Student: How does a small helical protein hold on to a surface where oily side chains lie among charged ones? That is the problem at this site on bacterial adenylyl-sulfate kinase.

The target sequence is MANLIWITGLSGSGKTTIGYEVFKHIKESQKDTVFLDGDTFRDILGNDLGHKLEDRLENARRIHRMCKFLISQDINVICATMSLYSEIHDLNRKMIENYFEIFIECSMDELIRRDQKGLYSQAINGERNDVVGINLVFDKPSDCDLIIENNTKEYLNVKVQNILNLIGETNETR

The starting minibinder is QSREETLANARRFFEGALEALADEDDDLFGEGMDEEDEDRVIIVIMDLLEQLGYDEVLDEEQREARGMVRNFVRRFRARRQ

Here is the predicted structure of the unmutated complex.
Amino acid sequence: MANLIWITGLSGSGKTTIGYEVFKHIKESQKDTVFLDGDTFRDILGNDLGHKLEDRLENARRIHRMCKFLISQDINVICATMSLYSEIHDLNRKMIENYFEIFIECSMDELIRRDQKGLYSQAINGERNDVVGINLVFDKPSDCDLIIENNTKEYLNVKVQNILNLIGETNETR
Amino acid sequence: QSREETLANARRFFEGALEALADEDDDLFGEGMDEEDEDRVIIVIMDLLEQLGYDEVLDEEQREARGMVRNFVRRFRARRQ
Repeated sequence: MANLIWITGLSGSGKTTIGYEVFKHIKESQKDTVFLDGDTFRDILGNDLGHKLEDRLENARRIHRMCKFLISQDINVICATMSLYSEIHDLNRKMIENYFEIFIECSMDELIRRDQKGLYSQAINGERNDVVGINLVFDKPSDCDLIIENNTKEYLNVKVQNILNLIGETNETR
Repeated sequence: QSREETLANARRFFEGALEALADEDDDLFGEGMDEEDEDRVIIVIMDLLEQLGYDEVLDEEQREARGMVRNFVRRFRARRQ
């Protein structure tokens, strides 16, 4: 009955903004609903982990386990996270019945232009070597339920409504 | 939702969280927790309670819930010897 809504994308893609708006809409009618922010999760439950690929995979596994626990308690979860790993997406799909996977796609040119917290410029200038999409590889979702192009910050309501429509259509057919 | 229904849901959530922390087959972290891990889990549990609205209805229960989770995590650590 509870839904896992996994909203993923690179840093600066707008996944958290879109995810939080989706959360607000669902929370209005379904009070047993939480928003799980991957950055906050990492700051609290992943702060023992480094920034190498294996550390990022372990953090993603911890996020999966938290989501699975919350779903088992009949709590809807909107999870906004970078965790762009097919292993984790496959595990979510296998273990969580009502799993919705949304990829927030933002071009590298636009991510560099936004340069959230100087992240991309620091990676390009060689000041850091741990930036996913520049220094580290990721798995672009091939089996996600919806792709939202977010190369402009305009039309937020339409982007959010497309996600809500996906979830509503699936719930109605069940 | 009524206050009684909210209280019942809060208790069910706490009991489920306590069981999940002790469940060897579905362990939240996969491997053992130290004292710092316990504190981090408590912080996350309290954030989730706030989102679910339990802290507004259960001001006195919010304090008890923190104590319950912290005591459980401490007992869980002791059992892993």

Tutor: It has to cover nonpolar groups without stranding polar ones away from water. Here target Val34, Ile44, Leu45, Met66, Phe69 and Leu70 sit near Asp48, Glu58, Arg62 and Arg65. Every complex we discuss is a computed model, and every binding outcome is a prediction rather than a measurement.

Student: The first step changes the binder with L28I, Q51N and Y54E. What happens?

Tutor: They are predicted to impair binding severely. Loop residue Leu28 originally rests on target Arg65 and Met66, and Tyr54 grazes target Asp32. Gln51, in helix 2, hydrogen-bonds to the backbone of target Phe35, which a shorter Asn may not reach. The variant has no reliable placement, though, and no single change can be blamed.

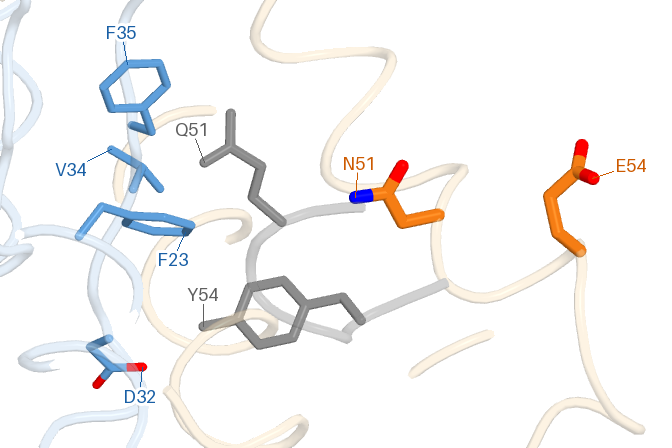
Q51N and Y54E are overlaid on the earlier pose near target Asp32, Val34 and Phe35, with old side chains gray, new ones orange and target residues blue. Throughout, dashed lines are the polar contacts of just the one model drawn; some don't hold up in repeat predictions, and the text doesn't count them.

Student: What about F13Y, R40Y and Q51W?

Tutor: These are predicted to destabilize the complex greatly, leaving its arrangement uncertain. Phe13 in helix 1 lies against target Phe69, Leu70 and Ile75, where a hydroxyl may be unwelcome. Tyr cannot reproduce the salt bridge from Arg40 in helix 2 to target Asp48, and Trp replaces the Gln51 amide with a bulky ring.

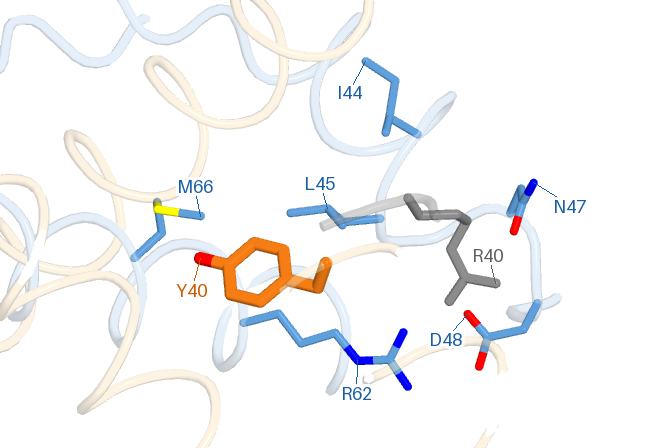
R40Y is overlaid on the earlier pose near target Ile44, Asn47 and Asp48.

Student: And N9Y, D26R and Q51V?

Tutor: The set is predicted to diminish binding sharply, and yields no trustworthy pose. Asn9 in helix 1 has no steady partner to lose. Loop residue Asp26, however, pairs with target Lys68, which Arg could repel, and Val51 has no side-chain hydrogen bonds to offer.

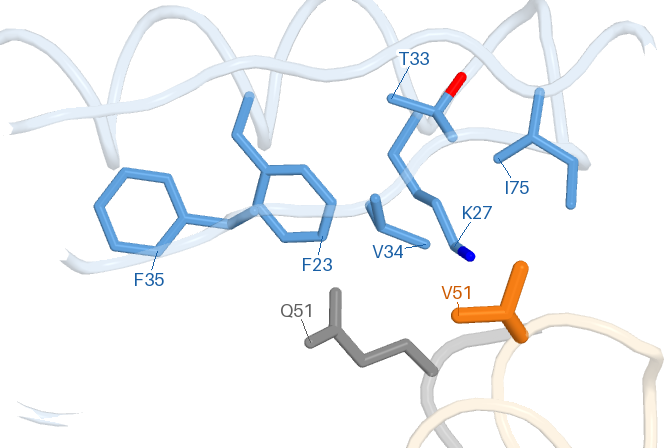
Q51V is shown with target Lys27, Val34 and Phe35.

Student: How does L48N do alone?

Tutor: By itself it is predicted to impair binding severely. Leu48 in helix 2 fits against target Val34 and Leu70. The variant cannot be placed with confidence, but I infer that a polar amide is costly between these greasy neighbors.

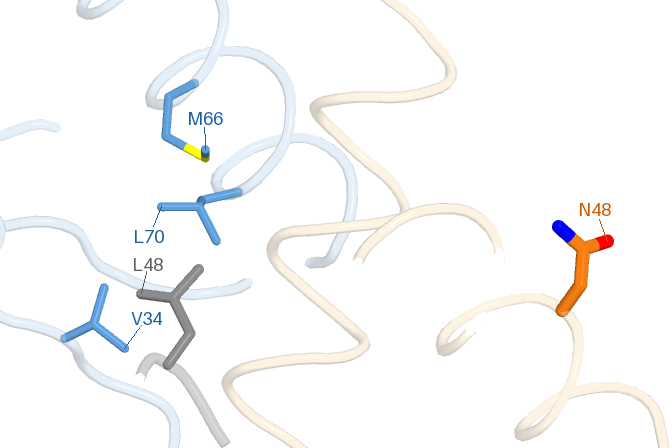
L48N is overlaid on the earlier pose beside target Val34, Met66 and Leu70.

Student: Next come R40F, Q51L and L52Q.

Tutor: Together they are predicted to destabilize the complex greatly, with no dependable pose. Positions 40 and 51 give up their polar groups, while Leu52, which nestles against target Asp32, Val34 and Ile75, turns polar. Any of these could contribute, so we still have the starting design.

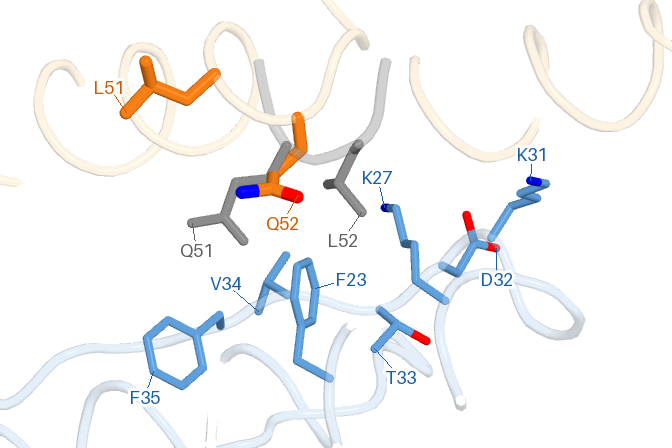
L52Q and Q51L are overlaid on the earlier pose near target Asp32, Val34 and Phe35.

Student: What do N9F, D27E and F29K do?

Tutor: They are predicted to boost binding greatly, and this becomes the working design. Phe9 brushes target Gln73. In the loop, position 27 loses a faint touch on target Arg65, and position 29 leaves target Leu45 and Arg62. The binder shifts, bringing its Ala17 onto target Met66 and its Ala20 onto Arg65, with a backbone hydrogen bond. The earlier Asp26 salt bridge and Leu28 contacts disappear. Helix 1 may be seated better, but no one change earns the credit.

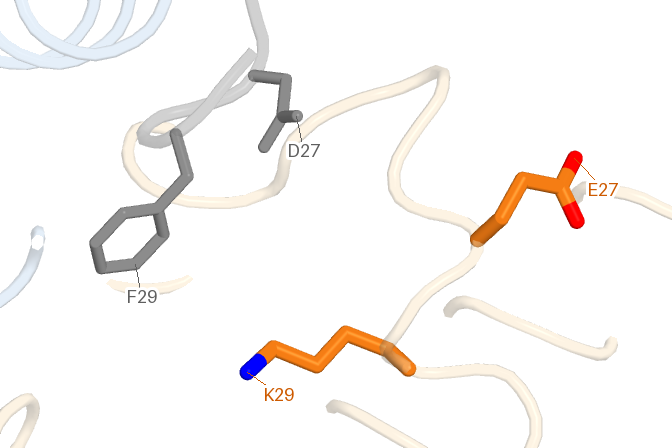
F29K and D27E are shown with the old binder overlaid on the new pose and no target residue close enough to draw.

Student: From there, what about F13M, A20T and A22L?

Tutor: That combination is predicted to diminish binding. Met13 keeps the partners of Phe13, but Thr20 loses target Phe69, and loop residue 22 no longer skims target Arg65. Binder Leu21 also loses target Phe41 and its backbone bond to Arg65, despite a new bond from binder Arg12 to target Gln73. The end of helix 1 may fit less snugly.

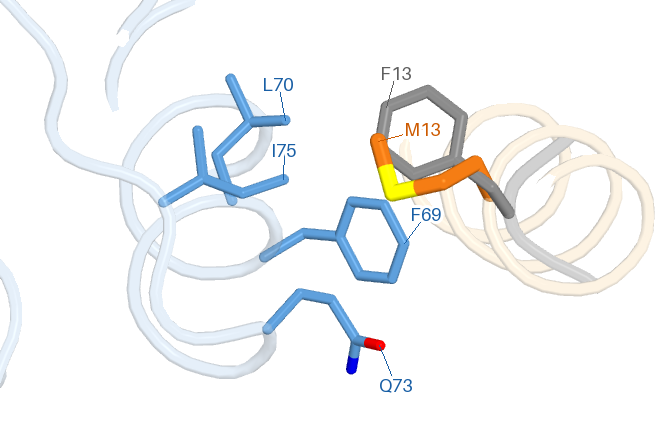
F13M is shown with target Phe69, Leu70 and Ile75.

Student: Suppose F13M comes with L21D and Q51K.

Tutor: Then the changes are predicted to impair binding severely, and the pose is unresolved. Leu21 in helix 1 normally covers target Phe41, Leu45 and Met66. Burying a carboxylate there is probably expensive, although the other changes may add to the cost.

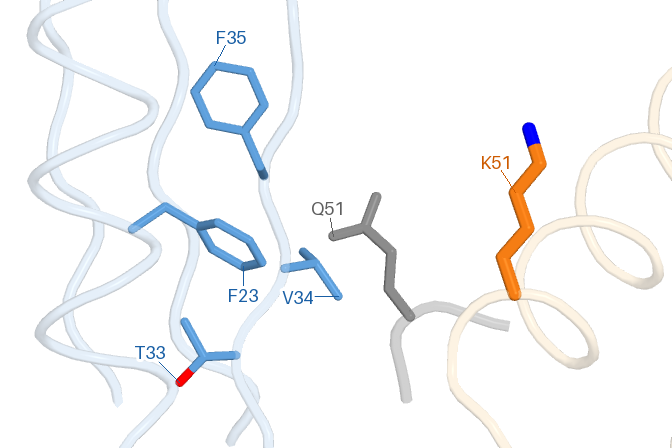
Q51K is overlaid on the earlier pose near target Phe23, Val34 and Phe35.

Student: And Q51E alone?

Tutor: It is predicted to destabilize the complex. Glu51 keeps the hydrogen bonds with target Lys27 and Phe35 and the contact with Val34, and adds Phe23, while binder Val44 loses target Phe41. Since the shape is nearly the same, I suspect this partly nonpolar spot prefers a neutral amide to a charge.

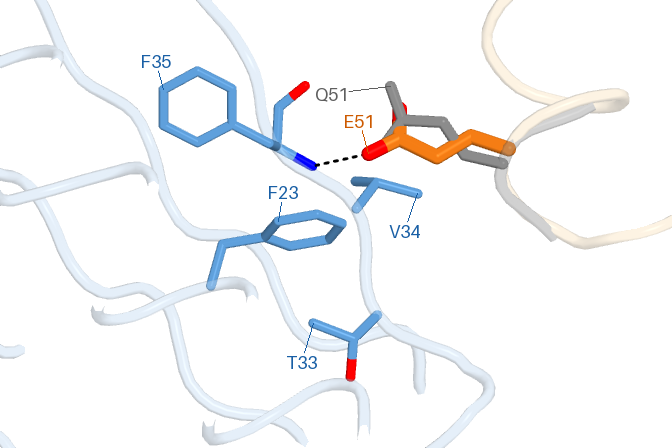
Q51E is shown with target Phe23, Val34 and Phe35.

Student: What does F9M do?

Tutor: It is predicted to diminish binding. The light touch on target Gln73 goes, and binder Ala20 stops leaning on target Arg65. Phe is favored over Met, but such small differences hardly explain why.

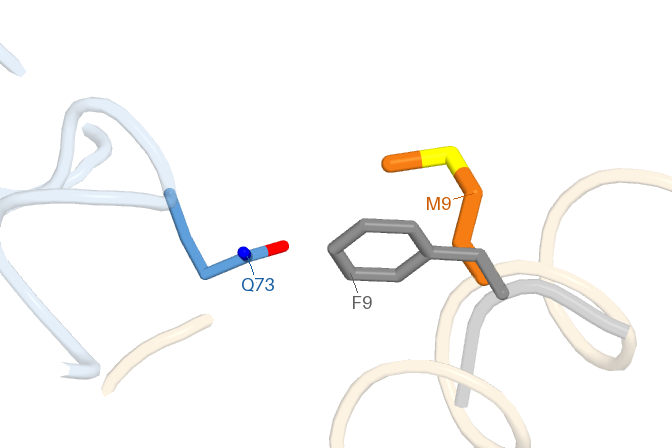
F9M is shown with target Gln73.

Student: How about F13W, G16K and R40K?

Tutor: This step is predicted to impair binding heavily. Trp13 keeps the same partners, and Lys16 in helix 1 lies on target Phe69, which Gly only skims. Lys40 hydrogen-bonds to target Asn47 in place of the Ile44 backbone. Binder Ala17 loses target Met66 and Ala20 loses its nonpolar contact with Arg65, so the added bulk may prop helix 1 away.

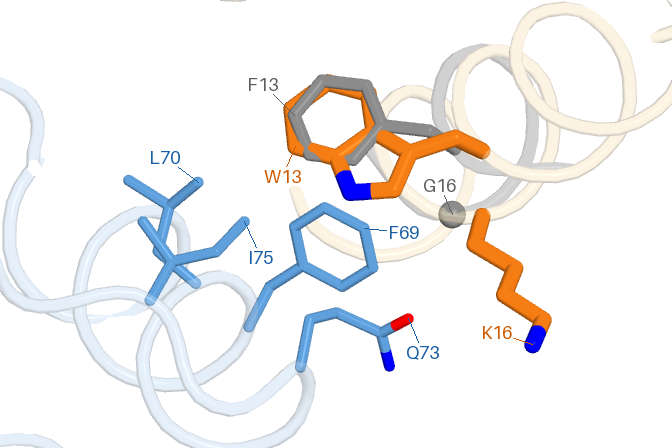
F13W and G16K are shown with target Phe69, Leu70 and Ile75.

Student: And G16D by itself?

Tutor: It is predicted to destabilize the complex. Asp16 reaches target Phe69, while binder Ala20 again slips off the side of target Arg65. A carboxylate probably gains too little from an aromatic ring to pay for shedding water.

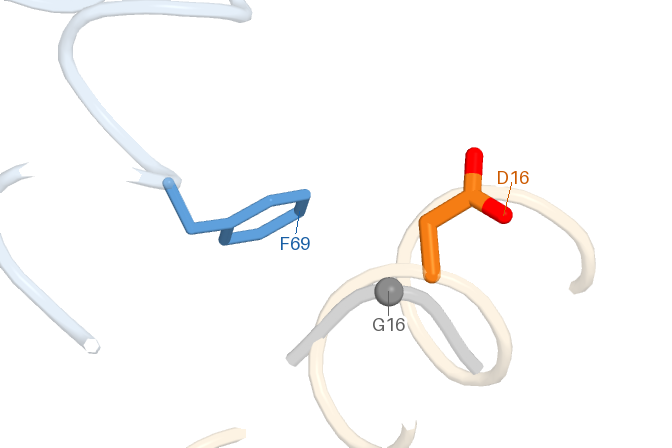
G16D is shown with target Phe69.

Student: What follows from F13Y, A20D and L48F?

Tutor: They are predicted to diminish binding drastically, and no credible pose emerges. Ala20 sits close to target Arg65 and Phe69, and Leu48 now lies against Val34 and Met66. A charge at 20, a ring at 48 or a hydroxyl at 13 could each disturb that fit.

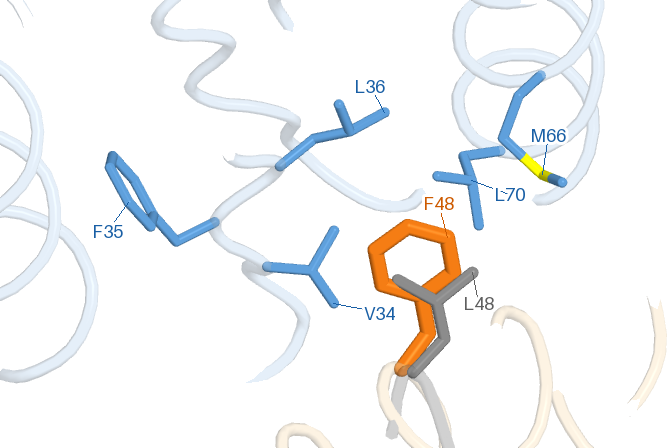
L48F is shown with target Val34, Met66 and Leu70.

Student: What about G16A, L21F and V41N?

Tutor: These are predicted to impair binding. Ala16 meets target Phe69. Phe21 keeps target Met66 but trades Phe41 and Leu45 for Phe69, and Asn41 in helix 2 lets go of Leu45. Binder residues 20 and 21 lose their backbone bonds to target Arg65. Helix 2 gains contacts elsewhere, apparently without making up the difference.

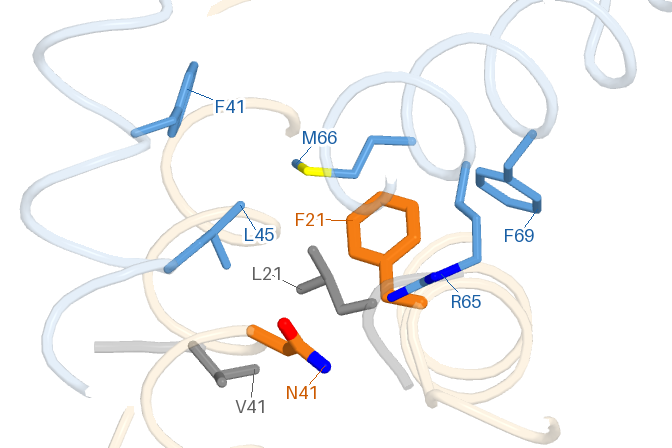
L21F and V41N are shown with target Phe41, Leu45, Met66 and Phe69.

Student: How does E61M fare?

Tutor: It is predicted to improve binding, so it joins the working design. Neither Glu nor Met at this helix 3 position steadily touches the target. Binder Ala20 even loses its nonpolar contact with target Arg65, and Arg40 loses Asn47. The contacts don't explain the gain, which might come from the binder's own fold or reduced negative charge.

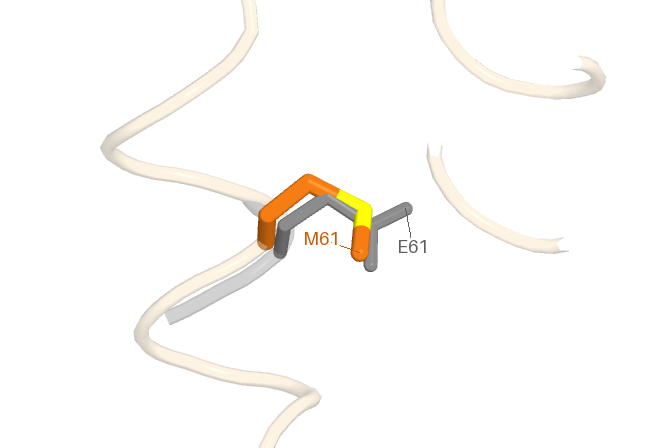
E61M is shown with no target residue close enough to draw.

Student: And K29F, which restores the original residue?

Tutor: It is predicted to stabilize the complex, and we keep it. Phe29, like Lys29, has no steady target partner. Binder Asp26 now rests against target Glu58 and Arg62, though near the like-charged Asp48. Binder Asp23 moves away from target Glu58, and Arg40 loses its bond to the Ile44 backbone. Phe may act by shaping the loop. This also suggests that the earlier gain owed more to N9F or D27E than to F29K.

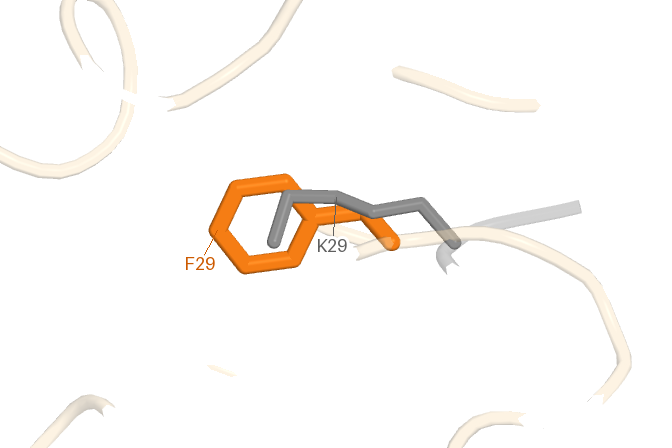
K29F is shown with no target residue close enough to draw.

Student: What does L52P do?

Tutor: It is predicted to destabilize the complex greatly. Pro52 abandons target Asp32, Val34 and Ile75, and the binder shifts, pulling Ala17 off target Phe69 and Asp26 off Glu58 and Arg62. Proline lacks both leucine's reach and a backbone NH, so it probably distorts the end of helix 2 as well.

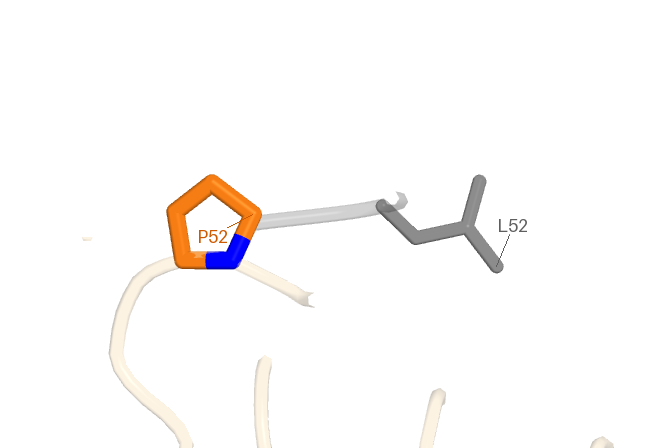
L52P is shown with the old binder overlaid on the new pose and no target residue close enough to draw.

Student: And G16Q?

Tutor: It is predicted to leave binding essentially unchanged, so Gly stays. Gln16 lies on target Phe69, but binder Ala17 loses target Met66 and Leu21 loses Phe41. The gain and losses may cancel.

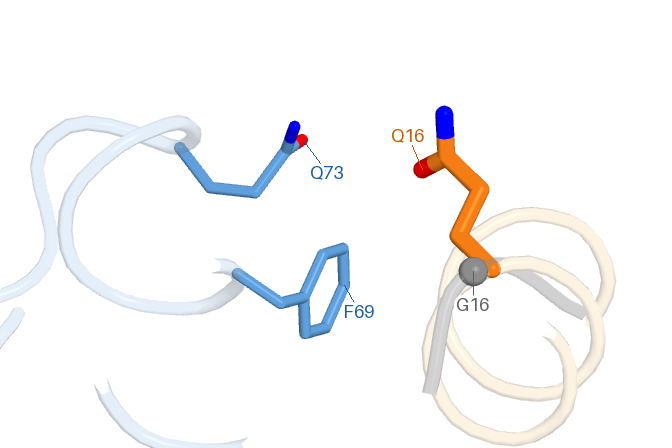
G16Q is shown with target Phe69 and Gln73.

Student: Which design comes out best overall?

Tutor: The one carrying N9F, D27E and E61M, with Phe29 restored. It is predicted to improve binding greatly over the start, and its modeled interface is confident.

Its sequence is QSREETLAFARRFFEGALEALADEDDELFGEGMDEEDEDRVIIVIMDLLEQLGYDEVLDEMQREARGMVRNFVRRFRARRQ

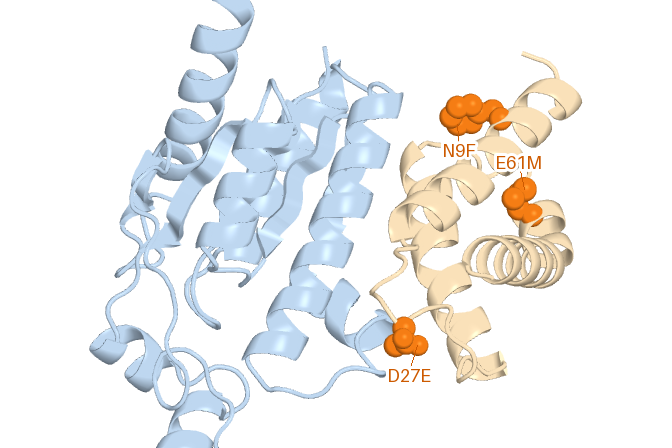
The final complex shows the target in pale blue, the binder in pale orange and side chains that differ from the start as orange spheres.

Student: So what does this target want from a binder?

Tutor: The predictions favor a closely fitted nonpolar face. On helix 1, Phe13 covers target Phe69 and Leu70, small Ala17 and Ala20 lie against Phe69, and Leu21 reaches Phe41, Leu45 and Met66. On helix 2, Val41, Ile43 and Val44 cover target Ile44 and Leu45, while Leu48 and Leu52 meet Val34. Single changes support the leucines at 48 and 52, whereas the evidence at 13, 20, 21 and 41 comes only from combinations.

At the edges, the models favor neutral Gln51 bonding to the target's Phe35 backbone, and they place Asp26 in salt bridges with target Arg62 and Arg65. They also prefer Phe9, Phe29 and Met61, despite little or no direct contact. They argue against a polar amide at 48, proline at 52 and negative charge at 16 or 51, and give no reason to add bulk at 16.